Designing a minibinder against a scallop L-dopachrome isomerase

The target was an L-dopachrome isomerase from the scallop family, Pectinidae, or possibly one domain of it.

Target sequence: MTITKLAIVVRTNVPKSAIQKDFLGQLSSYLAKKYKTETQHVVLEIHGDIMMIRGGQTTPMLNMNIYHNCDMITQATKHDDAGTIAKFVNESVSIPVDRVLVLFFDTRKCT

Starting binder, 86 residues: SRFERKLALFEQFLQEAKDQIAALGNEEAFEAFSSQAQQLFEVFAEAGEENVEDPAAKFFNVPSYSEEQLKDFVQDFAEQVLDQFQ

In silico complex, binder last:
Amino acid sequence: MTITKLAIVVRTNVPKSAIQKDFLGQLSSYLAKKYKTETQHVVLEIHGDIMMIRGGQTTPMLNMNIYHNCDMITQATKHDDAGTIAKFVNESVSIPVDRVLVLFFDTRKCT
Amino acid sequence: SRFERKLALFEQFLQEAKDQIAALGNEEAFEAFSSQAQQLFEVFAEAGEENVEDPAAKFFNVPSYSEEQLKDFVQDFAEQVLDQFQ
Repeated sequence: MTITKLAIVVRTNVPKSAIQKDFLGQLSSYLAKKYKTETQHVVLEIHGDIMMIRGGQTTPMLNMNIYHNCDMITQATKHDDAGTIAKFVNESVSIPVDRVLVLFFDTRKCT
Repeated sequence: SRFERKLALFEQFLQEAKDQIAALGNEEAFEAFSSQAQQLFEVFAEAGEENVEDPAAKFFNVPSYSEEQLKDFVQDFAEQVLDQFQ
């Protein structure tokens, strides 16, 4: 059985000072639990204070790139997973769910 | 080198997908794809280096991707972006 590993890169225009220290641990634990792995197999980077614009607006927004080898992340599950994670982000840092972009990148070789 | 050729193909596939999204007229999807495509290209470029420090780049096995796998990867990326800006 292959151990699930996640590398998550978060970029947001929310100031670093508004991102509480607890959010790093909370997001790491949330994703580890969601994808049935341990936090020691999760690498998480959060980059705050990024100059970002979308739809002509600089209001709070967040991009989350999830690089993974996880069999639970499939074409059939990505849409709902992105929404669920966006909801977690909204509850944690108050970014509207429609301004949270979650993308999944399977890093495994098909051969 | 073969890796430089793969980067050039990846850039080409990203540009083709960008043009397809632009043709759809979904401005937010285009903006999101363009921004994320630049970041993804940088991750792929680092994945081919001798000393990889970026955690995301360490997970990728980009040098082993076939041309068709790379194209499929870009198309999946584009589909995810379009799906989230419906």

The site lay mostly across the target's strands, where hydrophobic A7, V9, L101, L103 and F105 mixed with Y67 and polar N63 and N65. Loop residues R54 and T107 and helical K78 and H79 bordered it. The binder met this surface with its second and third helices and the loop between them.

All structures and effects reported here came from computational prediction, and none was measured. Each round made substitutions in the binder's best version so far, called the parent, and was compared with it.

Round 1. Variant Q39->R + P63->E + F85->L showed a predicted gain in affinity and became the parent. At the end of the third helix, L85 kept phenylalanine's contact with target R54 but gave up target L101, while binder E28 gained a salt bridge to R54. Binder R39 lay against target R11 despite their like charges, and loop position 63 made no lasting contact before or after. The salt bridge may have helped, but no single substitution could be credited.

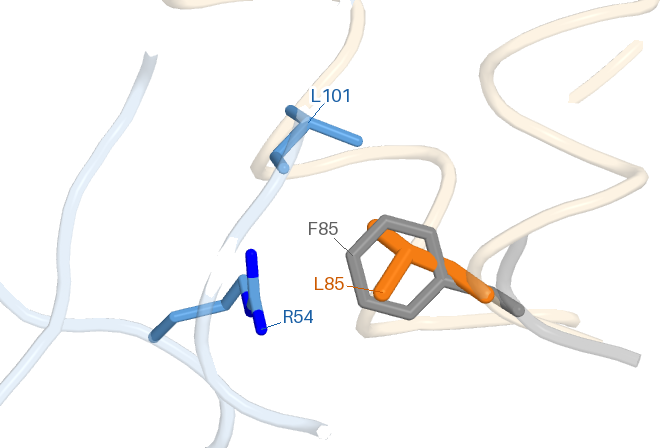
F85->L beside target R54 and L101, with the old side chain gray, the new one orange and target residues blue. Throughout, dashed lines are the polar contacts of just the one model drawn; the description keeps to bonds found in a majority of the models.

Round 2. With Q36->V + F59->Q, predicted binding weakened greatly. In the second helix, Q36 had hydrogen-bonded to target N63 and N65, which valine's side chain could not do. In the loop, F59 had nestled among target K5, L6, A7, Y67 and T107, whereas glutamine reached only T107. Losing either the polar pairing or the broad aromatic contact could explain the result.

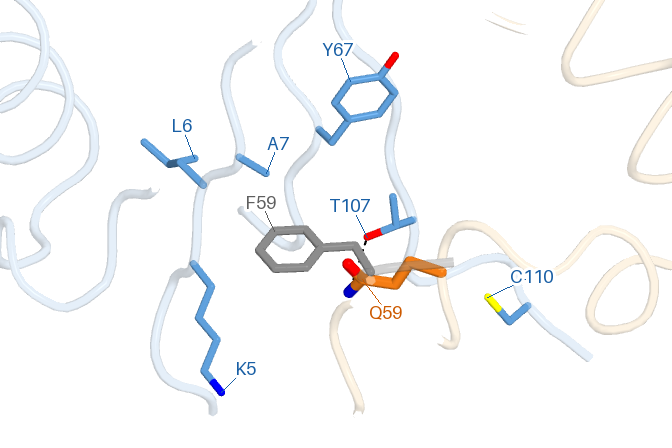
F59->Q with target K5, L6, A7, Y67 and T107.

Round 3. A56->G + Q80->S was probably a neutral change, and the parent stayed. Glycine only grazed target Y67, which alanine had rested on. In the third helix, serine gave up most of Q80's packing and its hydrogen bond to the backbone of target F104. Binder D76 also lost its salt bridge to target K78. These contacts seemed dispensable, although binder P55's new contact with target V9 may have compensated.

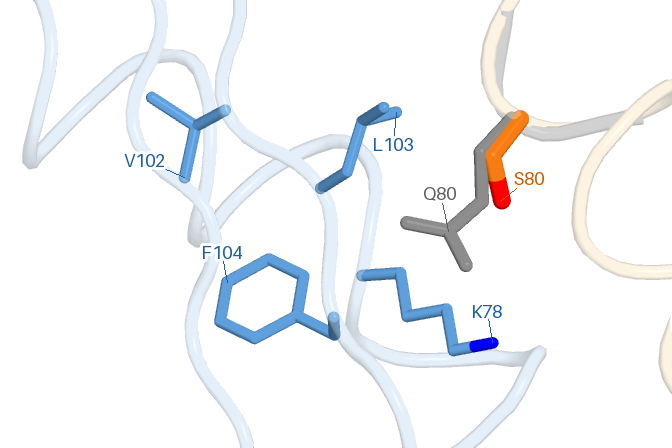
Q80->S with target K78, L103 and F104.

Round 4. Variant Q36->R + F59->L + L85->T brought a large predicted loss in affinity. Arginine preserved the hydrogen bonds to target N63 and N65, so keeping them was not enough. Leucine at 59 no longer reached target L6 or A7, and T85 scarcely met target R54. Reduced hydrophobic packing was a plausible cause, as was arginine's added length and charge.

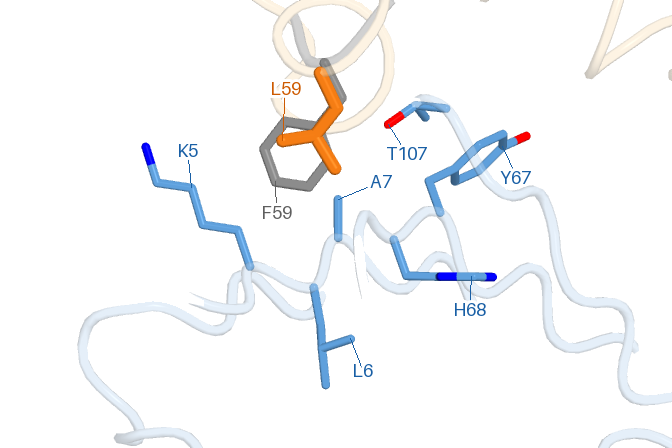
F59->L with target K5, L6, A7, Y67 and T107.

Round 5. For P55->V + A56->M, computed binding fell far below the parent's. Binder P55 had lain on target V43 and E45, but valine found no stable partner. Methionine at 56 touched target A7 instead of Y67, and binder F59 lost target K5, L6 and A7. Removing a rigid proline and adding bulk beside it may have displaced the loop.

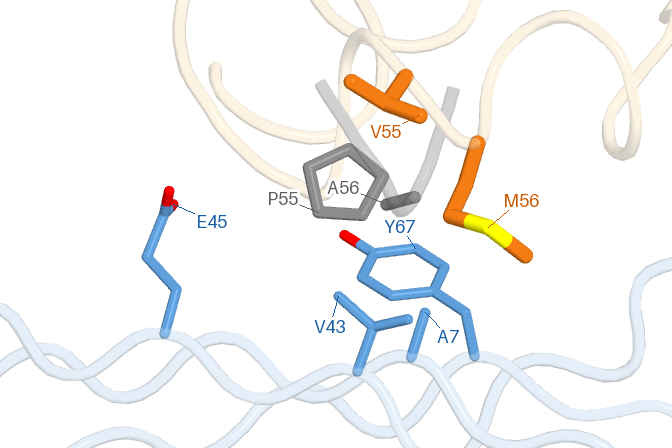
P55->V + A56->M with target A7, V43, E45 and Y67.

Round 6. Q36->M + F73->W gave what was predicted to be a much worse binder. Methionine lay against target N63, L101 and L103 but lacked glutamine's hydrogen bonds to the two asparagines. In the third helix, W73 kept the contact with target F105 and added a hydrogen bond to the backbone of target D106. The lost polar pairing looked the likelier cost, though the larger ring could not be cleared.

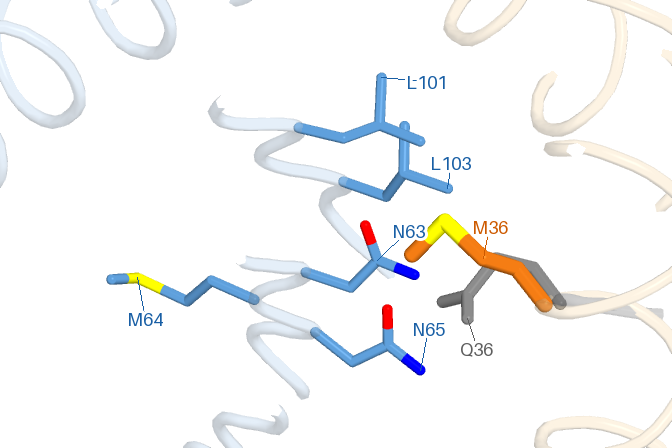
Q36->M with target N63, N65, L101 and L103.

Round 7. Variant F60->H + F73->A showed a predicted loss in affinity. Loop residue F60 had covered target Y67 and T107, while the smaller, more polar histidine held neither. Alanine at 73 still touched target F105, so the contacts pointed more toward position 60.

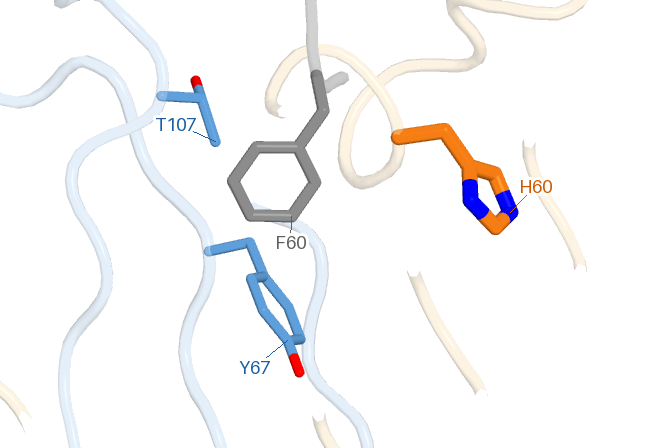
F60->H with target Y67 and T107.

Round 8. With A56->P + Y65->W, predicted binding improved, and this variant became the parent. Proline kept alanine's contact with target Y67 and added target V9. Binder Y65 had made no consistent contact in the previous parent, whereas tryptophan settled against target T107 and C110. Binder F59 also regained a backbone hydrogen bond to T107 seen in the starting design. A stiffer loop and a broader ring could both have contributed.

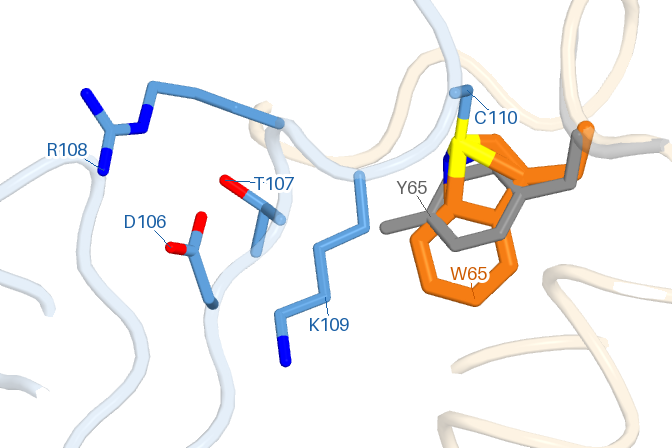
Y65->W beside the target stretch from D106 to C110.

Round 9. E31->W + V43->W, both in the second helix, was predicted to make a far poorer binder. E31 had hydrogen-bonded to the backbone of target G55, and tryptophan offered no lasting contact in return. Binder W43 touched target Y67, just as valine had. Binder Q36 lost target N63, suggesting that the added bulk had shifted the helix.

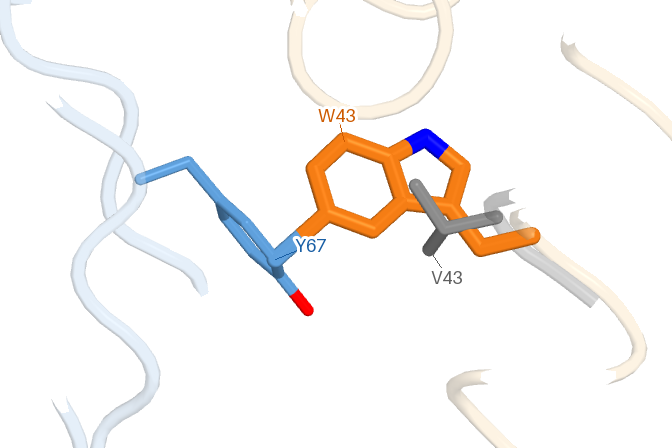
Binder V43->W beside target Y67.

Round 10. Variant F60->L + F77->L + Q84->H suffered a large predicted loss in affinity. L60 kept target T107 but lost Y67, while L77 still met target L103 and F105. Histidine at 84 hydrogen-bonded to the backbone of target V100 instead of V102. Binder F59 also left Y67, and binder Q36 left target N63. Shrinking two aromatic side chains may have loosened the whole fit.

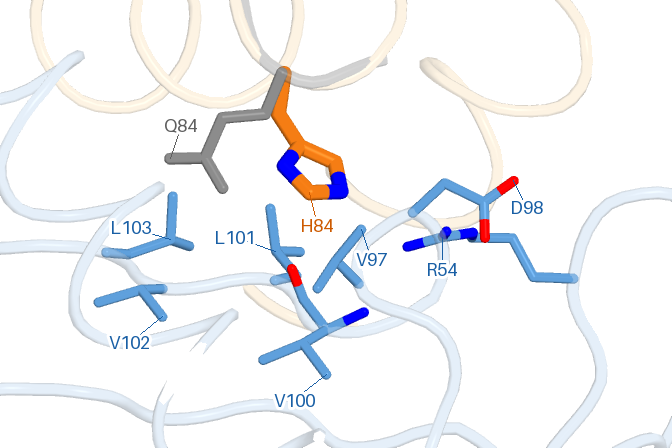
Q84->H with target V100, L101 and V102.

Round 11. For D83->Q + Q84->T, computed binding was about unchanged, and the parent was retained. These third-helix positions still touched target H79 and L101, respectively, but lost their hydrogen bonds to H79 and the backbone of target V102. Such bonds may have been worth little because water could replace them near the interface's edge.

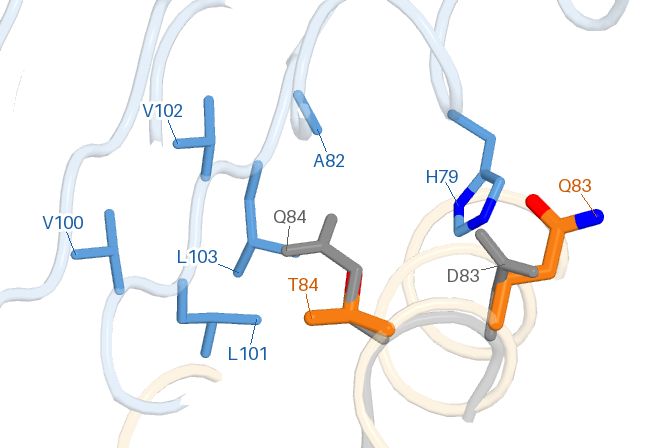
D83->Q + Q84->T with target H79, L101 and V102.

Round 12. A32->S + F73->A was probably neutral for binding and was not carried forward. Serine, like alanine at 32, merely brushed target R54 and L101. A73 still touched target F105, and although binder F77 lost that contact, binder F60 and W65 picked it up. This tolerance pointed again to F60->H in round 7, with the caution that the earlier parent had lacked W65.

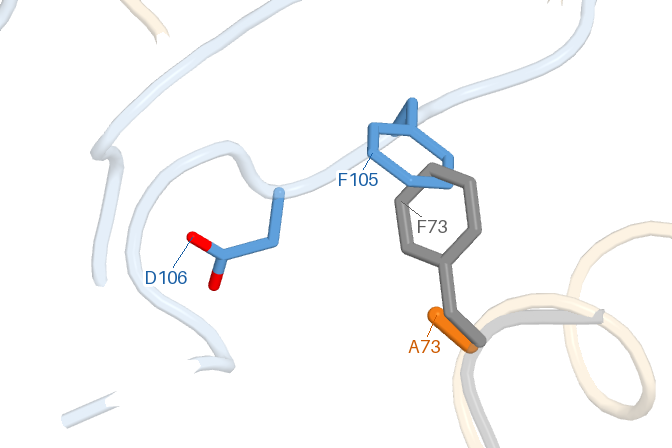
F73->A with target F105 and D106.

Round 13. Variant D76->E + D83->F showed no real change in predicted affinity, so the parent stood. Glutamate kept the salt bridge to target K78 and also reached target Q75. Phenylalanine lay against target H79 without aspartate's hydrogen bond. Position 83 had now tolerated both an amide and a ring, suggesting little chemical preference there.

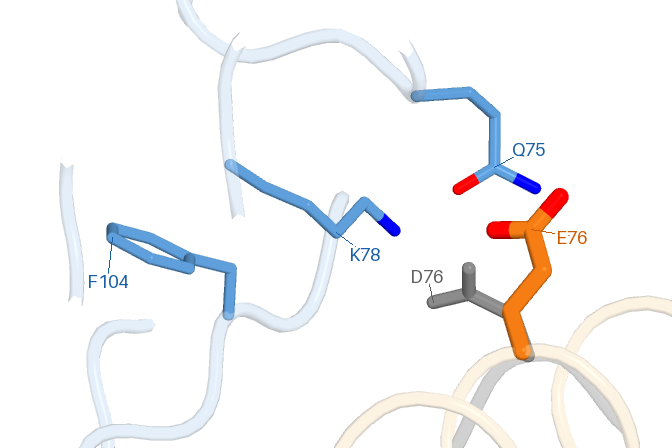
D76->E with target Q75, K78 and F104.

Round 14. With P56->L + F60->Q + E79->H, predicted binding dropped sharply. Leucine left proline's seat on target V9 and Y67 for target A7, V43 and E45. Q60 lost Y67 and only skimmed target T107, and binder H79 lacked glutamate's hydrogen bond to target Q75. Neighbouring loop contacts changed too, suggesting that the loop had been reseated less favorably.

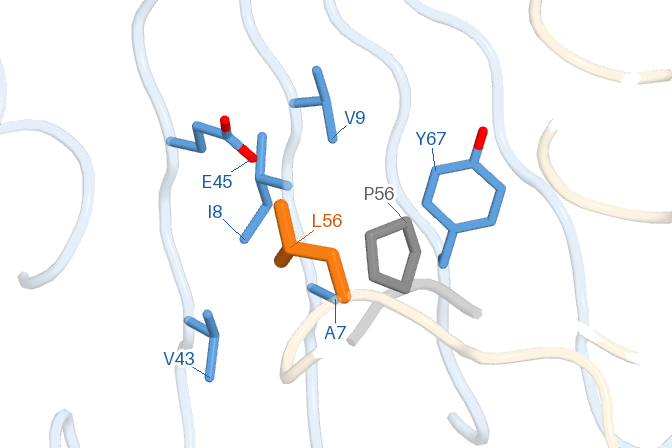
P56->L with target A7, V9, V43, E45 and Y67.

Round 15. P56->E + D76->S yielded a much weaker binder in the prediction. Glutamate kept target V9 and Y67 and even hydrogen-bonded to Y67, while S76 replaced the salt bridge to target K78 with a hydrogen bond. That bridge had vanished without evident cost in round 3. A flexible, charged residue on a largely hydrophobic patch was therefore the stronger suspect, and binder Q36 again lost target N63.

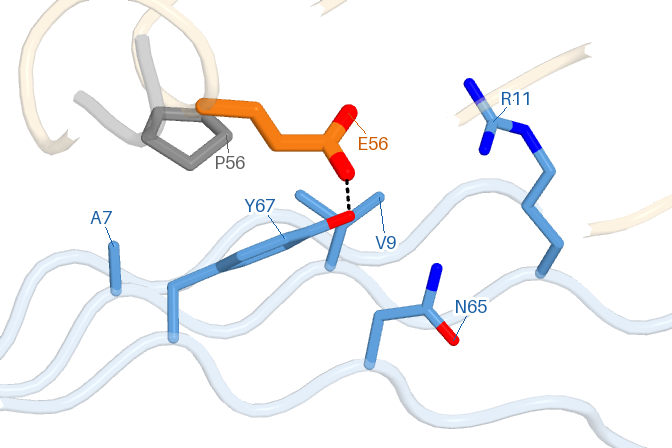
P56->E with target A7, V9 and Y67.

Round 16. Variant Q36->Y + F59->M registered a predicted loss in affinity. Tyrosine traded the hydrogen bonds to target N63 and N65 for one to the backbone of target M64. Methionine kept most of F59's contacts, exchanging target L6 for H68, but binder P56 lost target V9 and binder W65 lost target C110. The replacements seemed to reach the site without fitting it as well.

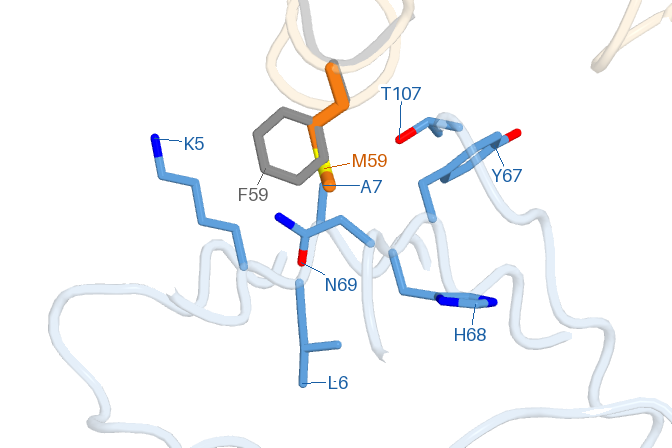
F59->M with target K5, L6, A7, Y67, H68 and T107.

Round 17. For Q36->W + F59->W, computed binding was far weaker than the parent's. W36 hydrogen-bonded to target N65 but no longer to N63. W59 lost target Y67 and the backbone hydrogen bond to target T107. Binder V43, P56 and W65 each lost a contact too, as if the larger rings had pushed their neighbours out of place.

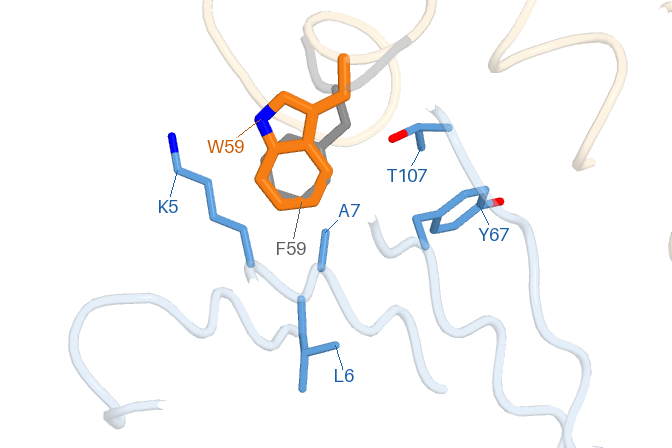
F59->W with target K5, L6, A7, Y67 and T107.

The best design was the parent from round 8, carrying Q39->R + A56->P + P63->E + Y65->W + F85->L. It was predicted to bind far better than the starting design, with a confidently modelled interface.

Final binder: SRFERKLALFEQFLQEAKDQIAALGNEEAFEAFSSQAQRLFEVFAEAGEENVEDPPAKFFNVESWSEEQLKDFVQDFAEQVLDQLQ

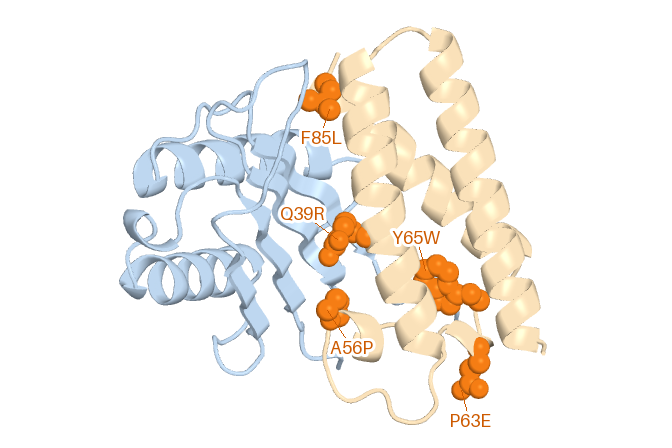
The final complex, with the target pale blue, the binder pale orange and side chains that differ from the start shown as orange spheres.

The predictions favored a closely fitted binder loop over target A7, V9, Y67 and T107, with phenylalanines at 59 and 60, prolines at 55 and 56, and tryptophan at 65 reaching target C110. In the helices, they favored keeping binder Q36 against target N63 and N65, and F77 over target L103 and F105. The stronger designs also paired binder E28 and L85 with target R54. Because substitutions always came in groups, each positional preference remained an inference.

Binder positions 32, 73, 76, 80, 83 and 84 each tolerated some change, without predicted gain. The changes to avoid were long or charged side chains at 56, smaller or more polar ones at 60, tryptophans at 31 and 43 together, and replacements for Q36 or F59, which appeared only in designs predicted to bind more weakly.